# Side-chain changes at a nanobody interface with a BON domain protein

An arginine on a target helix lies at the heart of this site, where acidic, aromatic and proline side chains of the starting nanobody meet it. The target is a BON domain-containing protein from Burkholderiaceae. All structures and effects on binding described here come from computation, not experiment.

Target sequence: MTTENDMERIAVSANYEAVQYGKTVTGHVEFVARVADGSQGYDLTTRAQRAVARRLRVRVADVKILGVMSS

Starting binder: EVQLVESGGGVVQPGGSLRLSCAASGFTFSSYGMSWVRQAPGKGPEWVSSIEAEFGDLYYADSVKGRFTISRDNSKNTLYLQMNSLRPEDTALYYCAREDKGEPEDYDKSSQGTLVTVSS

In silico complex, binder last:
């Protein structure tokens, strides 16, 4: 059973390209991801896409993640 | 009926702290991502912070990063925003919102808001 105490928080940053109001915009996003110790792949690309969607108020499908870095 | 009721706003000096709460009812709170949004006088809404349902990922706008902390207590159906090192530009109406499960940029329910005023 995985509980909150079995999860770690890591800092993630990602560069993106998105379409906002019909215009292509670029930028970066930072968020804190919770990951289970020993988890297969953190799937940080999808999570970064959602973070950008929140920040820009755009659809997830309109976001392209160009690179992801985590610590 | 889905309800979000926030509290904790007020007037505070620059450098001060406030903790906002958002009590949820009428839905399975733990299944939804939640956000805080603010609207300063004369401005449009500005996203502040979000917390995911699935993993509990934490997201912050650059303007509040390092000063604000979002959290949730699913056993109490309550979302929180701890605001530290407050600045006059943080003055705004703060409201909480439930994210759509498929599209986090969409809010399908929002609270009415609680006023935070940061001034001498």
């Amino acid at each position: 059973m995985t509980t909150e105490n079995d999860m770690e928080r890591i800092a993630v940053s990602a560069n993106y390209e998105a379409v906002q109001y019909g215009k292509t915009v670029t930028g970066h996003v930072e968020f804190v991801a919770r990951v289970a110790d020993g988890s297969q792949g953190y799937d940080l690309t999808t999570r970064a896409q959602r973070a950008v969607a929140r920040r820009l108020r755009v659809r997830v499908a309109d976001v392209k993640i160009l690179g992801v870095m985590s610590s | 009926e889905v309800q979000l009721v926030e509290s904790g706003g007020g007037v505070v000096q620059p450098g001060g702290s406030l903790r906002l709460s958002c009590a949820a009812s009428g839905f399975t709170f733990s299944s939804y991502g939640m956000s805080w949004v603010r609207q300063a006088p004369g401005k449009g809404p500005e996203w502040v912070s979000s917390i995911e349902a699935e993993f509990g990922d934490l997201y912050y706008a650059d303007s509040v990063k390092g000063r604000f902390t979002i959290s949730r207590d699913n056993s109490k159906n309550t979302l929180y925003l701890q605001m530290n090192s407050l600045r006059p530009e943080d003055t705004a109406l703060y409201y909480c919102a439930r994210e759509d499960k498929g599209e986090p940029e969409d809010y399908d329910k929002s609270s009415q808001g609680t006023l935070v005023t940061v001034s001498s």

Numbering is sequential along each chain and follows no antibody scheme. The central arginine is target R54, flanked by helical R47, R50 and R55. The site also takes in a target strand, E30 to R34, and a target loop, R57 to V60. Each step changes the template, meaning the best binder so far, and only improvements are carried forward.

## The target loop and helical arginines

Step 1 makes E103→Y in the binder's CDR3, where the glutamate only grazes target R59 and V60. With the tyrosine introduced, predicted affinity holds about steady, and E103 stays. The ring rests against target R59 to no evident benefit.

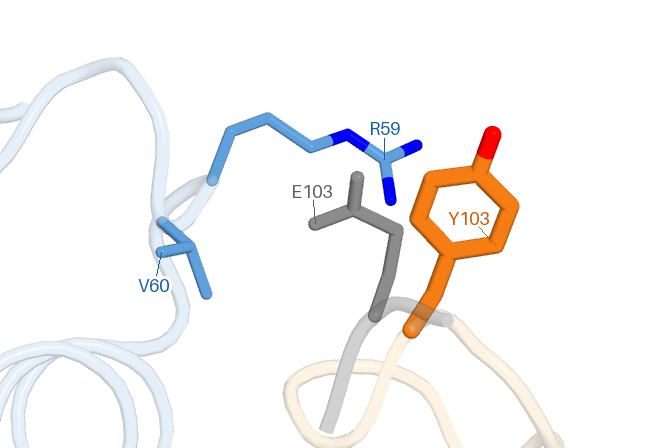
E103→Y beside target R59 and V60, with the old side chain gray, the new one orange and target residues blue. In every panel, a dashed line is a polar contact in that particular model; the discussion ignores those that don't recur across predictions.

Step 2 is E52→Q + P104→E. Binder E52 forms salt bridges with target R50 and R54, while P104 lies against both and against target V60. On this prediction, the pair would weaken binding. No reliable pose emerges, and either the lost charge or the lost proline ring could be responsible.

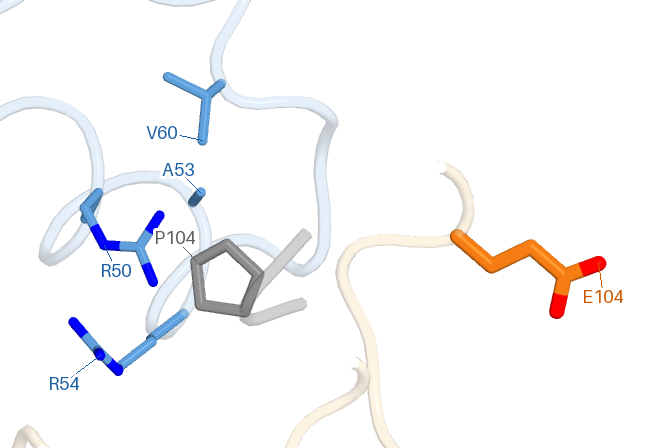
P104→E, laid onto the template's pose, with target R50, A53, R54 and V60.

Step 3, E52→L + P104→A, gives the same two neighbors of target R50 and R54 nonpolar replacements. The pair seems to diminish modelled affinity. The binder's placement is again uncertain, and the two effects cannot be separated.

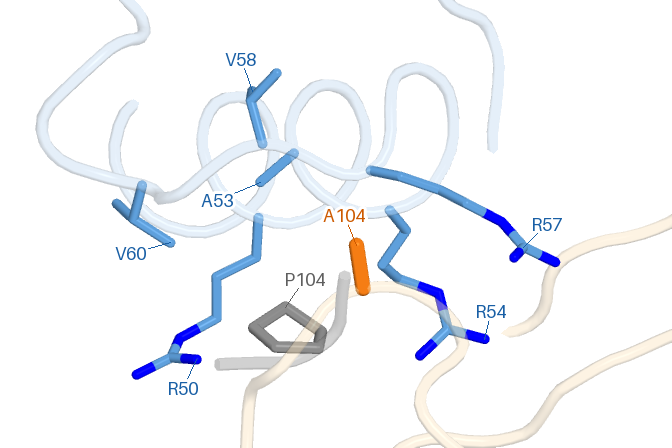
P104→A among target R50, A53, R54 and V60.

## Between the target helix and strand

Step 4 combines F55→L + Y59→D. Binder F55 leans on target R47, and Y59 sits against target F31, A51 and R54. The result is predicted to bind better and becomes the template. L55 keeps the R47 contact, D59 touches F31 and forms a salt bridge with target R55, and binder S50 now meets R54. An acid plausibly suits this basic surface, but neither change can be credited alone.

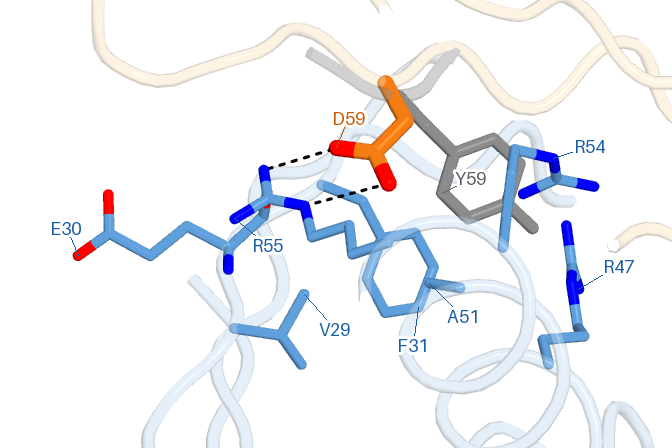
Y59→D with target F31, A51, R54 and R55.

Step 5, E52→W, replaces only the glutamate that began paired with target R50 and R54. With tryptophan in place, computed affinity falls. There is no dependable pose, but a bulky neutral ring presumably substitutes poorly for an acid between arginines.

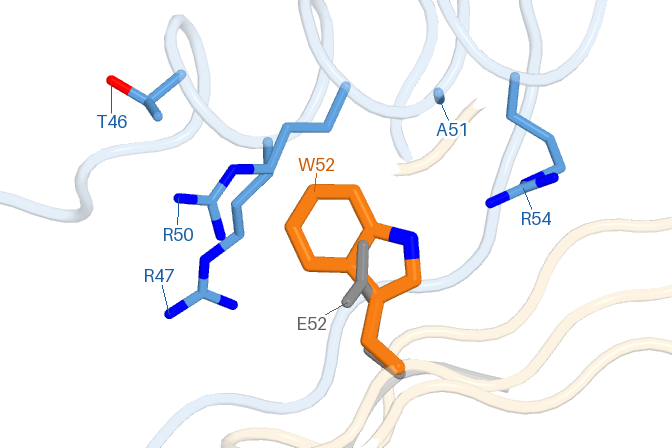
E52→W near target R47, R50 and R54.

Step 6 makes D57→Y. The binder's aspartate touches target A33, hydrogen-bonds to the backbone of target R34 and pairs with target R47. According to the model, tyrosine would make binding weaker. Its position is unresolved, though it probably cannot link strand and helix as the short carboxylate does.

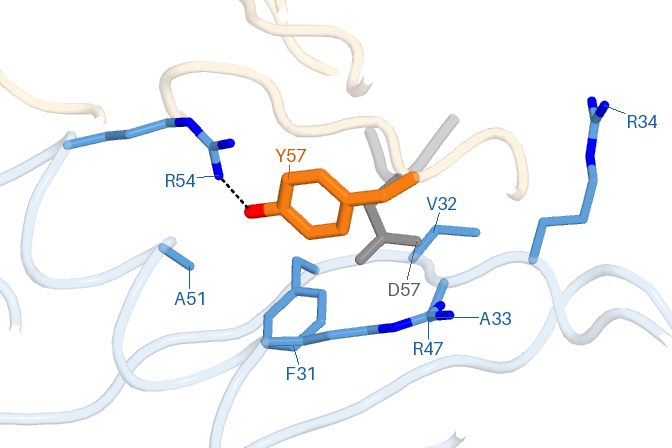
D57→Y with target A33, R34 and R47.

Step 7, L58→D, alters a residue that rests on target R9 and shares a backbone hydrogen bond with target V32. The change seems to leave predicted affinity intact, and L58 remains. Aspartate keeps the backbone bond and forms a salt bridge with R9, perhaps an even trade for leucine's packing.

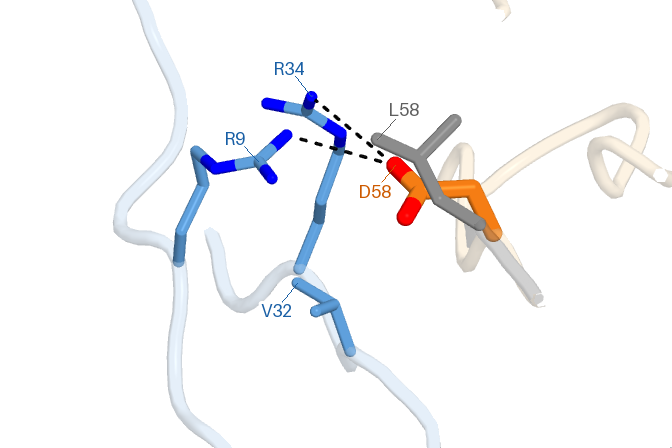
L58→D beside target R9, V32 and R34.

Step 8 makes D59→H, replacing the acid that contacts target F31 and R55. The model rates this a likely better binder, and H59 joins the template. Histidine lies against target F31, A51 and R54, so a compact ring may fill this spot better than aspartate. Nearby shifts could also matter: binder D57 gains a salt bridge with target R50, while binder E52 loses its bridge to R54.

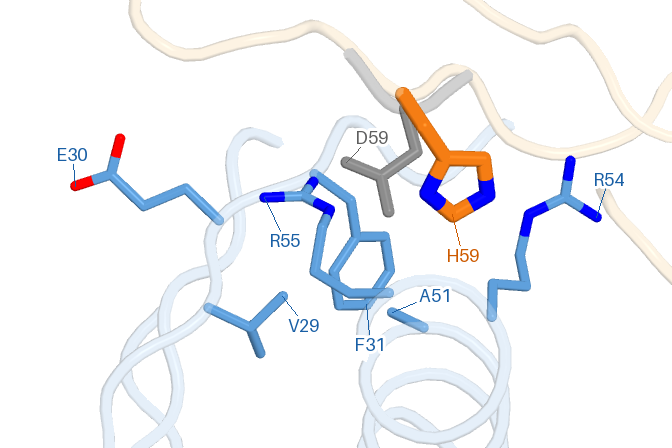
D59→H with target F31, A51, R54 and R55.

## Around the central arginine

Step 9, E99→W, replaces a salt-bridge partner of target R54. With this change, the binder's expected affinity drops. Tryptophan lies against R54, but binder H59 stops packing there. Ring contact apparently does not repay the lost charge pair.

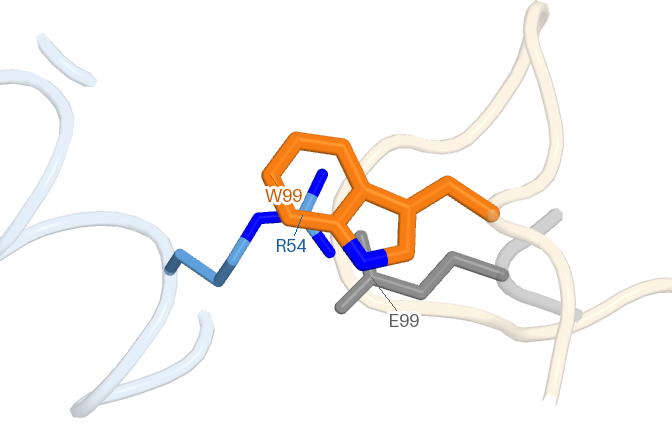
E99→W next to target R54.

Step 10 is H59→Y + P104→Q. Both old residues touch target R54, and H59 also meets target F31 and A51. On this prediction, binding would be far weaker. No trustworthy pose is found. The starting binder accommodates Y59, which casts suspicion on the loss of proline without isolating it.

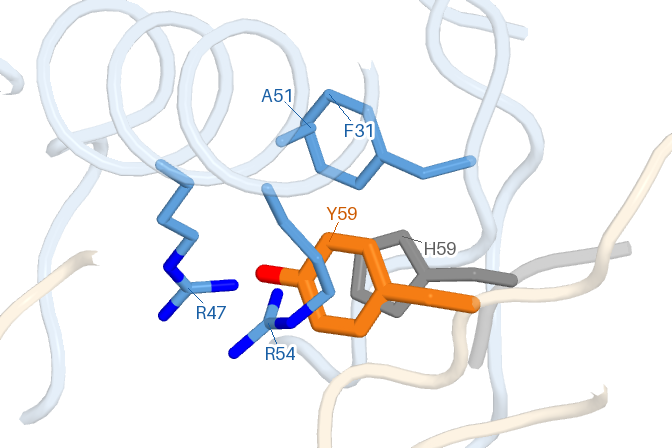
H59→Y with target F31, R47, A51 and R54.

## Across the strand, helix and loop

Step 11, D57→T, changes a residue that now contacts target F31, A33 and the R34 backbone and pairs with target R47 and R50. Threonine appears to reduce computed affinity. The binder adopts a different pose, in which T57 has no lasting contact. Since both small and large neutral replacements lose ground, the carboxylate itself probably matters.

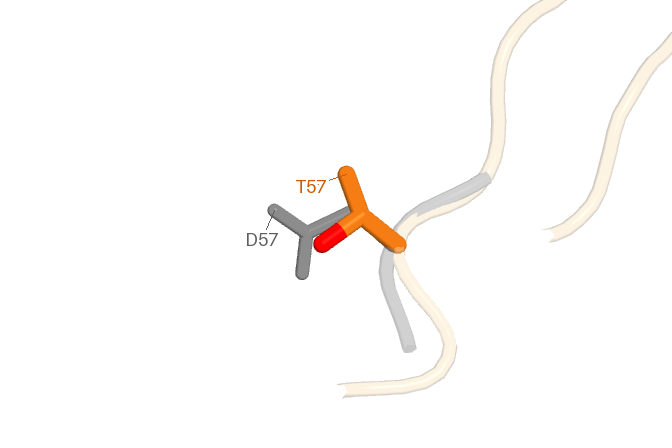
D57→T, with the old binder laid onto the new pose and no target residue near enough to draw.

Step 12, E103→D, shortens an acid that has no consistent target partner. The variant is predicted to bind better than the template and replaces it. In a shifted pose, D103 forms a salt bridge with target R59 and a hydrogen bond to the backbone of target V60, while binder W47, S50 and E52 settle against target R54. The shorter side chain may place its charge where glutamate does not.

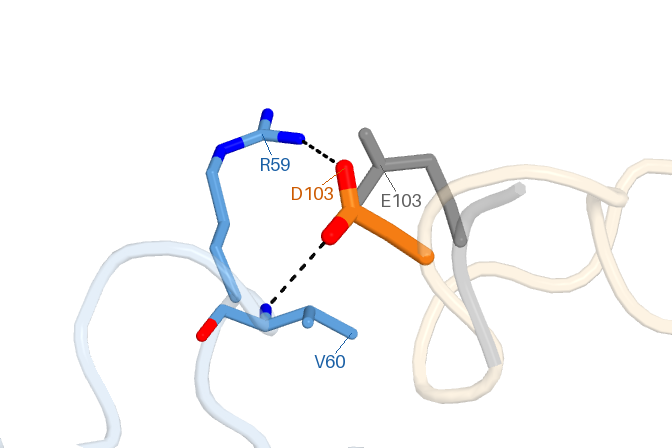
E103→D with target R59 and V60, the old binder laid onto the new pose.

Step 13 makes S50→M, where the binder's serine touches and hydrogen-bonds to target R54. With methionine introduced, predicted affinity falls sharply. M50 still touches R54 but lacks the hydrogen bond, and binder W47 and H59 lose their hold on that arginine. The longer side chain likely crowds this cluster.

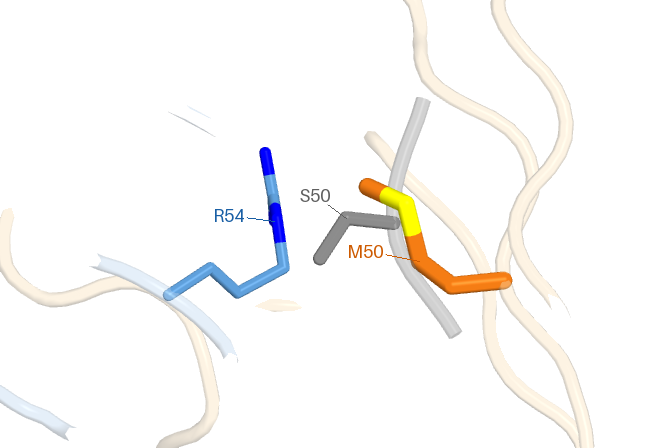
S50→M beside target R54.

Step 14, L58→I, swaps an isomer for the leucine that touches target V32 and bonds to its backbone. In the model, this would weaken binding. The backbone bond survives, but the packing on V32 does not. Because aspartate is tolerated here, isoleucine's branching near the backbone may be the difficulty.

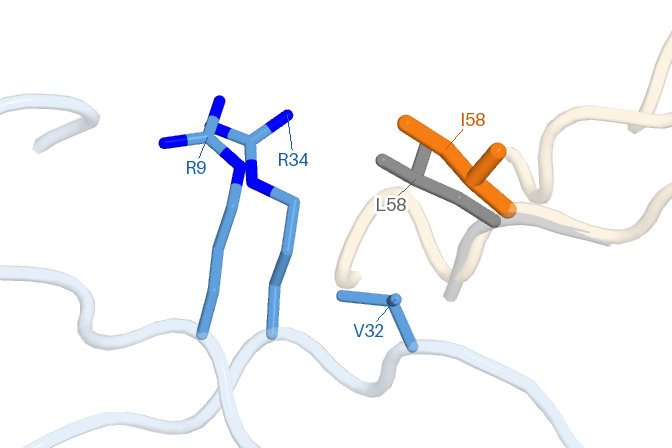
L58→I with target R9, V32 and R34.

Step 15 is G102→F + E105→Q. Binder G102 only skims target R50 and V60, and E105 rests on target R57 and V58. The pair seems to enhance predicted affinity, and both changes are kept. F102 remains at the margin, whereas Q105 retains the packing and adds hydrogen bonds, from its own backbone to R57 and from its side chain to the V58 backbone. These bonds suggest an explanation, although neither change is tested alone.

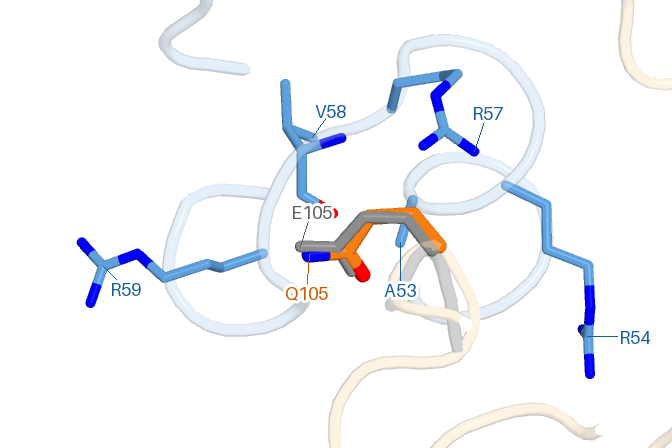
E105→Q with target R57, V58 and R59.

Step 16 combines E54→W + D57→Y. Binder E54 has no stable contact, while D57 engages target A33, R34 and R47. The prediction is a far poorer binder than the template. The pose is unresolved. The loss agrees with the other D57 replacements, but the share due to W54 is unknown.

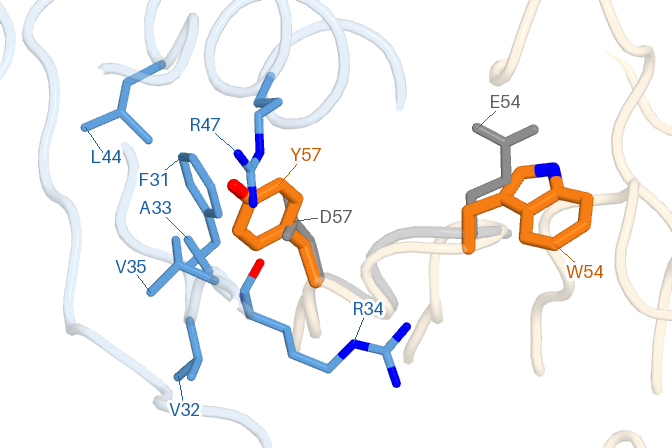
E54→W + D57→Y, laid onto the template's pose, with target A33, R34 and R47.

## The whole interface

The best design carries F55→L + Y59→H + G102→F + E103→D + E105→Q. It is predicted to bind far better than the starting binder, and its interface is modelled with confidence.

Final binder: EVQLVESGGGVVQPGGSLRLSCAASGFTFSSYGMSWVRQAPGKGPEWVSSIEAELGDLHYADSVKGRFTISRDNSKNTLYLQMNSLRPEDTALYYCAREDKFDPQDYDKSSQGTLVTVSS

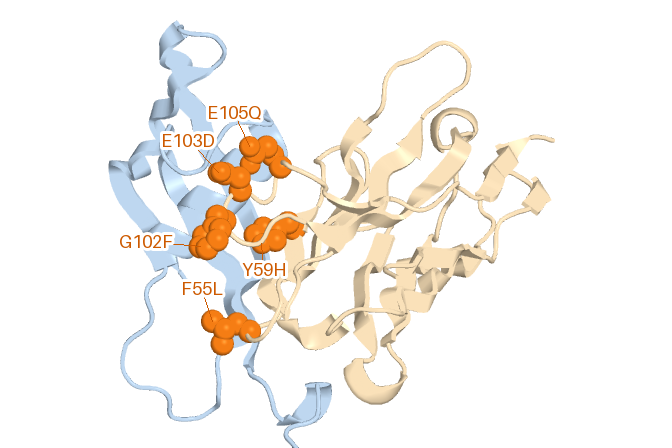
The final complex, with the target pale blue, the binder pale orange and side chains that differ from the start as orange spheres.

The predictions favor a binder that meets this arginine-rich surface with well-placed acids: E52 for target R50 and R54, E99 for R54, and D57 for target R47 and the R34 backbone. Around R54, they favor a small hydrogen-bonding serine at binder position 50 and histidine at 59. P104 is probably worth keeping, although it is only ever changed alongside another residue.

Along the target strand, binder position 58 supplies a backbone hydrogen bond and accepts leucine or aspartate. At the target loop, the preferred design has D103 and Q105, polar side chains that reach the target backbone. Binder W47, D62, K65 and Y107 also make contacts but remain untested. The predictions argue against bulky replacements at binder positions 50, 52 and 99, isoleucine at 58, and loss of the aspartate at 57.